# Fitting a helical minibinder to RsfS

Ribosomal silencing factor RsfS is a bacterial protein that keeps the large and small ribosomal subunits from joining. The site considered here is a stretch of beta sheet bordered by loops and helices, with a mix of hydrophobic and acidic side chains. A 92-residue minibinder faces it mainly with its third and fourth helices.

Target sequence: MDSKKIAIICAKIADEKKAQDIVILDVDKISSITDYFVICSAINERQLHAIADEIDKEMKKISVKKFGMEGYREAKWVLIDYGDFIVHIFEKEIRSYYDLELLWGDAPKVEW

Starting binder: SLLEKYKSLIEDMMKRMPDNKEVMRKLNKALEMIKDYEELVEEEGENEEVKRKFFRALDRLMMRILVLVANASPEQHKKLADRAYKEKNEKN

Structure prediction before any mutation:
């Protein structure tokens, strides 16, 4: 399956859960970590968990392997590692503190 | 070398978070991955596909560790991010 299409599915799921500031970064040419970052913000822990849970549920339905998930309990910065793309879910105020887009801001954005 | 840079970063993170068992466990896993890769290269020589897969897996583990650190100690994460940012810019 095309990892770009799956990353777009994740962005649409986040949008359905009312996530804010949803961005897909194509990091293939500037990072060895993965091909795409899907980045979004949640206004609180309940919404952050809802976004993460729904993404996890839908990825299981289409047999996308999850290599790991970090930060779920703390609900400040959740990372879901799908190998060829990584989902980042930030509590809204925490997102500006870590400023991932400053570090990877040169990456092209994917229209979703 | 690139592996020595990863070892240096891992050792720095161990000094900063010695009491966090989950972080330490993952850092030790990263060191073990590096040791296993070095032994493989010594025994069989470098293979570009194996090298690519190894560094990709190591980089993903390191990203996951940074997220754990950020959630446990935002101050320590900021210091590590500043280190990475400085190193990236000095190699322009």

Every structure and binding effect described here is computed by a structure prediction model, not measured. Each trial mutates the running best, which is initially the starting binder, and mutations carry forward only when the modelled interface improves.

## Helix 3 and the start of helix 4

What does D59I do to a helix 3 position where aspartate hydrogen bonds to target S32 and rests against I33? The mutation is predicted to be tolerated. Isoleucine keeps the I33 contact without the hydrogen bond, which suggests that this bond contributes little.

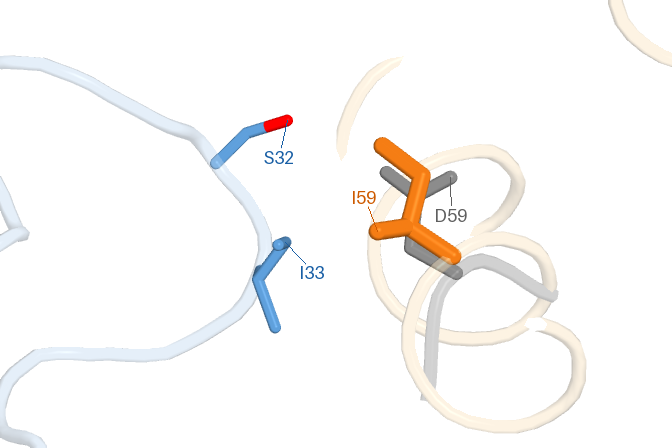
D59I beside target S32 and I33, with the old side chain gray, the new one orange and target residues blue. Here and below, any dashes link polar atoms that lie close in one sampled model; the text follows the consensus of the predictions, so the two can differ.

How does the binder respond to M63S, which replaces a methionine touching target I33, F37, L79, H88 and W104? The modelled interface deteriorates, and the binder can no longer be placed with confidence. Serine is probably too short and polar to fill this largely hydrophobic patch.

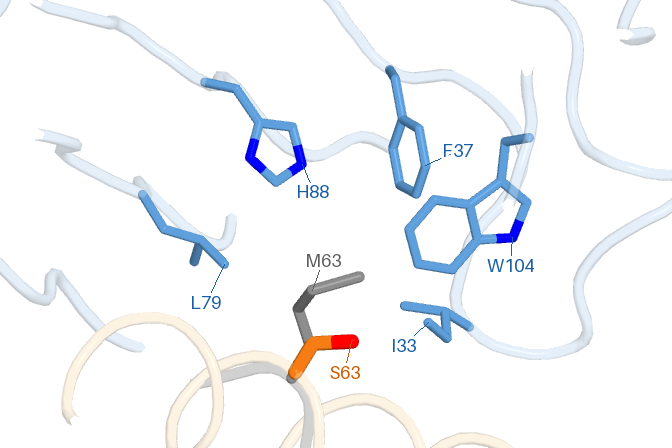
M63S with target I33, F37, L79, H88 and W104.

Binder A70 sits against target W77 and Y98, and its backbone hydrogen bonds to Y98. What comes of A70D? The change is predicted to be damaging, and no reliable arrangement of the complex emerges. A likely cause is the cost of burying a larger, charged group against two aromatic rings.

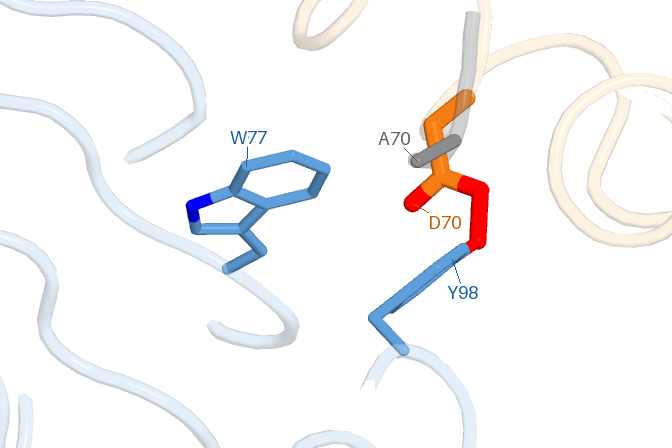
A70D with target W77 and Y98.

What about H77N, on helix 4, where the binder's histidine touches the same two rings? The modelled interface holds about level. Asparagine loses target W77 but still contacts Y98 and adds a hydrogen bond to it, perhaps an even trade.

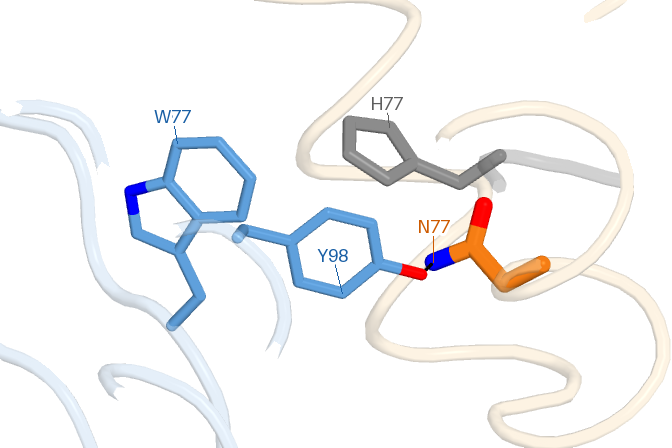
H77N with target W77 and Y98.

Back on helix 3, binder V67 lies against target E70, W77 and L79. What is the effect of V67L? This mutation is predicted to be damaging, leaving the binder's placement uncertain. Leucine is also hydrophobic but reaches farther, so the problem may be a lack of room against the sheet.

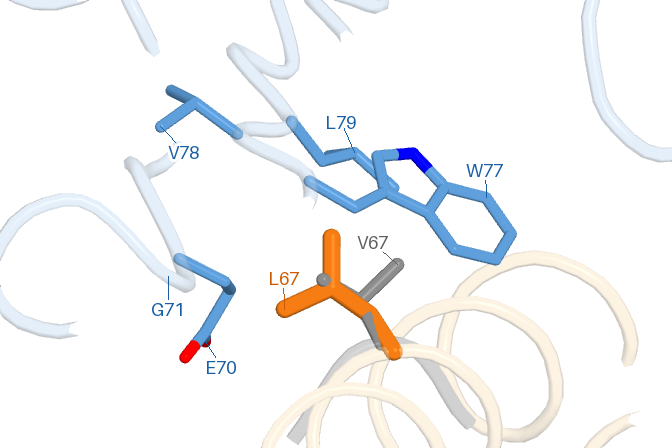
V67L with target E70, G71, W77, V78 and L79.

Does V50K matter, given that the binder's valine has no consistent contact with RsfS? The swap is predicted to be tolerated. Lysine makes no lasting contact either, which probably explains the indifference. The starting binder is still the running best.

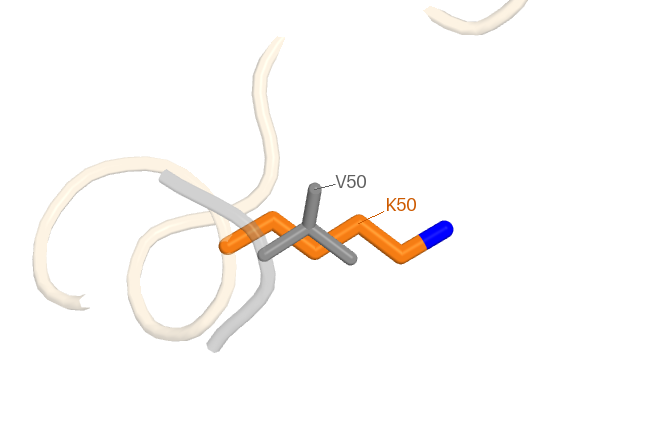
V50K, with no target residue near enough to be drawn.

## The flanking helices

On helix 4, binder K78 only grazes target Y97. What happens when K78D reverses its charge? The modelled interface improves greatly, and this variant becomes the running best. Aspartate lies against Y97 and hydrogen bonds to it. Elsewhere, binder R64 gains a salt bridge to target D81 and contact with L79, and binder R60 reaches target I86, while binder V67 and L68 lose touch with target E70. Carboxylate is a good acceptor for a tyrosine hydroxyl, and this attachment may help the whole binder settle.

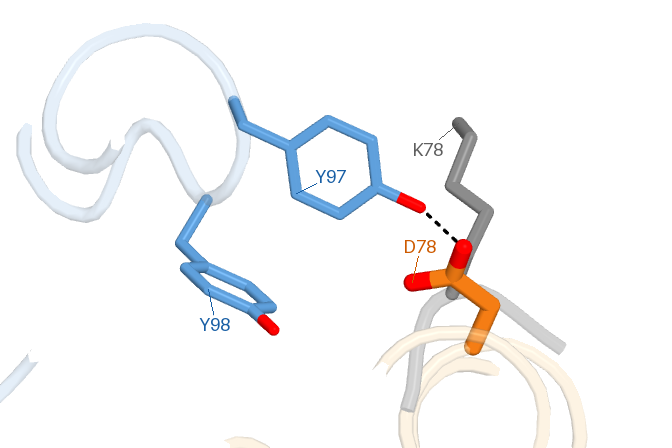
K78D with target Y97 and Y98.

Binder Y85 now rests on target L103 and W104. What follows from Y85F, which removes just its hydroxyl? The modelled interface deteriorates. Phenylalanine holds no stable contact with the target, so the hydroxyl may help position the ring, although no hydrogen bond to the target accounts for this.

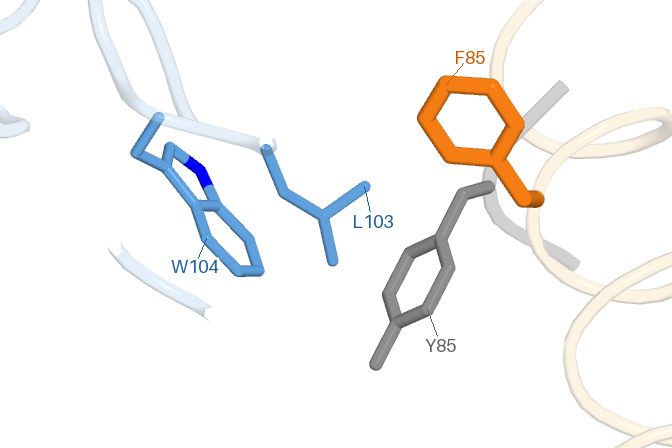
Y85F with target L103 and W104.

On helix 2, binder E22 sits near another negative charge, target E70. How does E22Y fare? It is predicted to be severely damaging, and the model finds no convincing way to dock the binder. Removing a repulsion would ordinarily help, so the contacts do not explain the result. Glutamate might support the binder's own fold, or tyrosine might be too bulky.

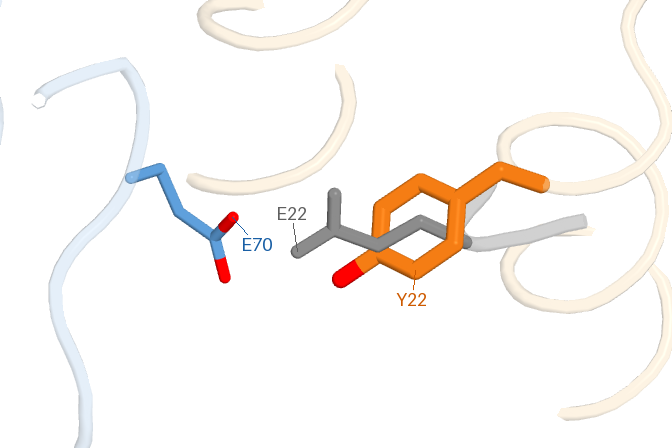
E22Y with target E70.

## The edges of the site

Binder N71 touches target E74 and hydrogen bonds to the backbone of W77, while binder K88 has no regular partner in the running best. What does N71L+K88F bring? The pair is predicted to be highly advantageous, and both mutations carry forward.

L71 keeps the E74 contact without the hydrogen bond. F88 leans on target I33, and backbone hydrogen bonds now link it to S31 and S32, though binder M63 loses contact with target I33, F37 and H88. The phenyl ring plausibly holds the end of helix 4 against this target loop, but neither mutation is tested alone, so the credit belongs to the pair.

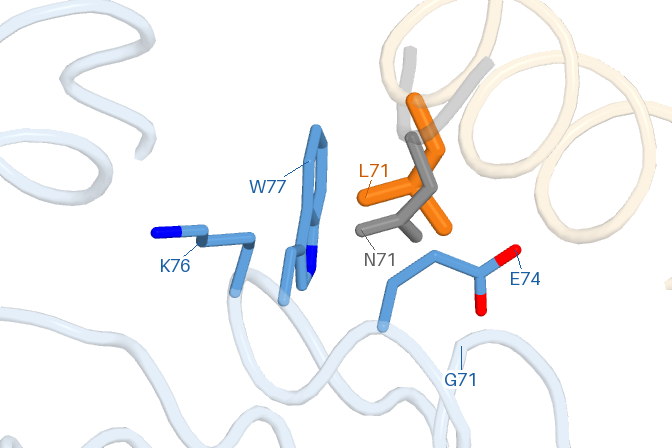
N71L with target G71, E74, K76 and W77.

What if L71Q+F88T puts polar side chains at both positions, replacing the leucine on target E74 and the phenylalanine on I33? The modelled interface deteriorates sharply. Q71 touches E74 and restores the bond to the target's W77 backbone, and binder M63 recovers its lost contacts, but T88 has no hold on the loop. This points to the loop attachment as important, without isolating it.

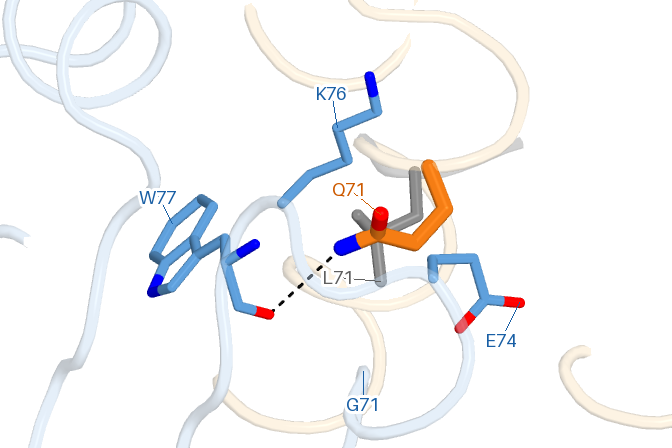
L71Q with target G71, E74, K76 and W77.

Binder D59 still meets that loop, bonding to target S32 and touching I33. What happens when D59G removes the side chain? The modelled interface improves, and G59 joins the running best. Glycine itself only brushes I33, but binder R56 and M63 both gain contact with it, and M63 also regains target F37. Since isoleucine here made little difference, the benefit probably comes from making room more than from removing the charge.

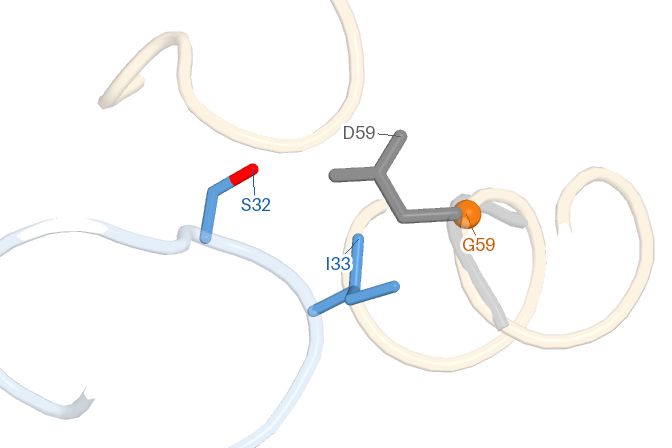
D59G with target S32 and I33.

## Helix 4 and the periphery

How does D36E+Y85L play out, when binder D36 has no steady partner on the target and binder Y85 lies on target L100, L103 and W104? Together they are predicted to be damaging. E36 stays out of contact, while L85 keeps the tyrosine's partners and adds target Y98. However, binder R64 loses its salt bridge to target E70, and binder A70 its hydrogen bond to Y98. Leucine may shift how the binder sits, though a role for D36E cannot be excluded.

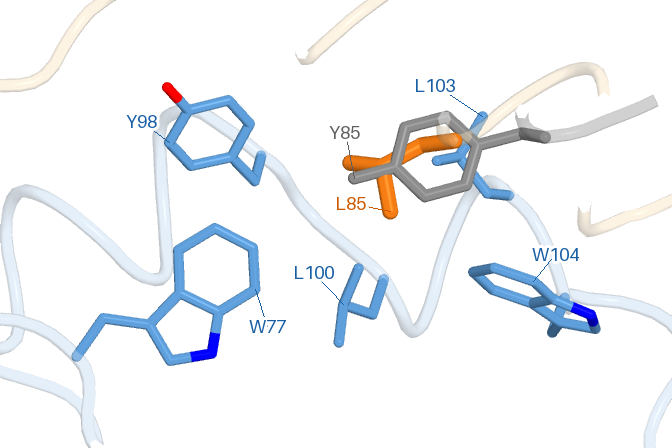
Y85L with target W77, Y98, L100, L103 and W104.

Binder H77 contacts target Y98, and binder E90, just past helix 4, has a backbone hydrogen bond with target S32. What does H77Y+E90H change? The modelled interface comes out about the same. Both interactions persist, probably because one ring can stand in for another and a backbone bond depends little on the side chain.

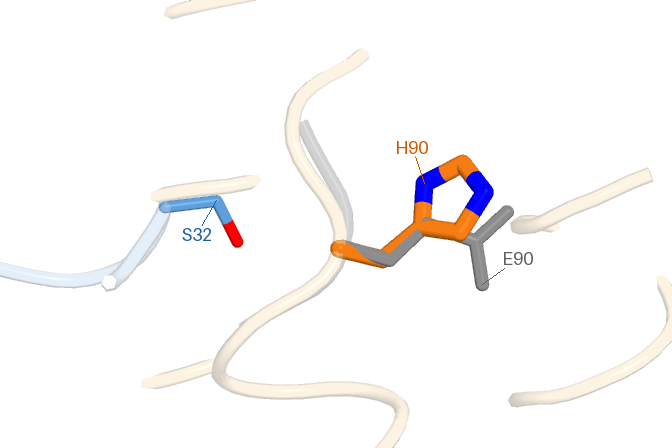
E90H with target S32.

What of F55M, at a helix 3 phenylalanine that just skims target I33? It is predicted to be tolerated. Methionine forms no persistent contact, suggesting that this position adds little to the interface.

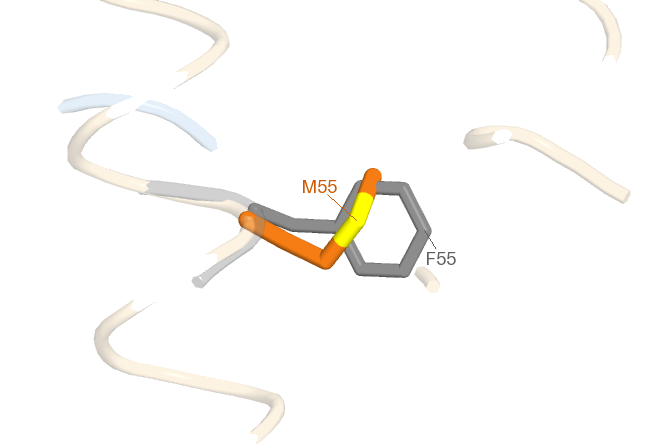
F55M, with no target residue near enough to be drawn.

Binder D78 touches and hydrogen bonds to target Y97, while binder N89 lies against target I30 and W104 and bonds to the latter. Where does D78I+N89D lead? The modelled interface deteriorates. I78 still touches Y97 but its side chain cannot hydrogen bond, and D89 makes only glancing contacts. The lost bonds are a likely cause, although the two mutations' effects cannot be separated.

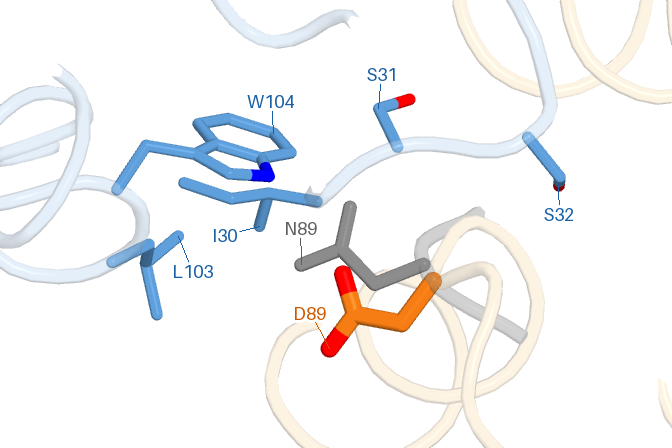
N89D with target I30, S31, S32, L103 and W104.

## The whole interface

The best design overall is D59G+N71L+K78D+K88F. Its interface is modelled with confidence and is predicted to be a large improvement on the start.

Final binder: SLLEKYKSLIEDMMKRMPDNKEVMRKLNKALEMIKDYEELVEEEGENEEVKRKFFRALGRLMMRILVLVALASPEQHDKLADRAYKEFNEKN

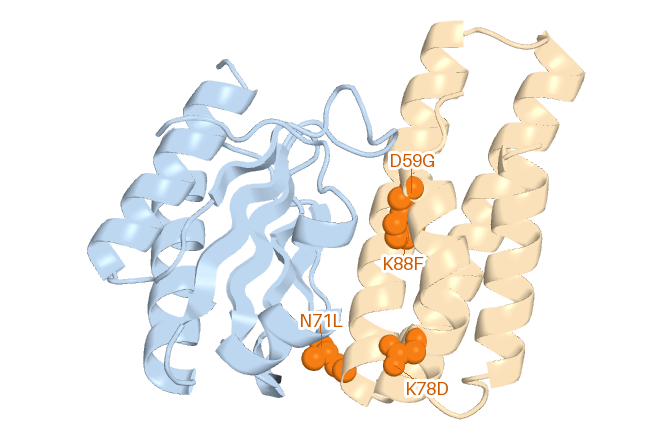
The final complex, with RsfS pale blue, the binder pale orange and side chains that differ from the start as orange spheres.

On helix 3, the predictions favor closely fitted nonpolar side chains: a long M63 on the hydrophobic patch, a compact V67 on target W77 and L79, and a small A70 against target W77 and Y98. Glycine is preferred at binder position 59, beside target I33. Around this core, binder K26, R56, R60 and R64 form salt bridges with the target's acidic E70, D35, D84 and D81, although no trial tests them directly.

On helix 4, they favor a hydrogen bond acceptor, D78, facing target Y97, and a tyrosine at 85 on target L100, L103 and W104. The hydrophobic binder residues L71 and F88 are favored as a pair, and N89 appears worth keeping for its bond to target W104. Binder positions 50, 55, 77 and 90 accept the substitutions tried.

The binder changes to avoid, according to the predictions, are a small polar residue at 63, extra length at 67, a negative charge at 70, tyrosine at 22 and polar replacements at 71 and 88 together. Even conservative mutations such as V67L and Y85F are predicted to be damaging where the binder lies against RsfS.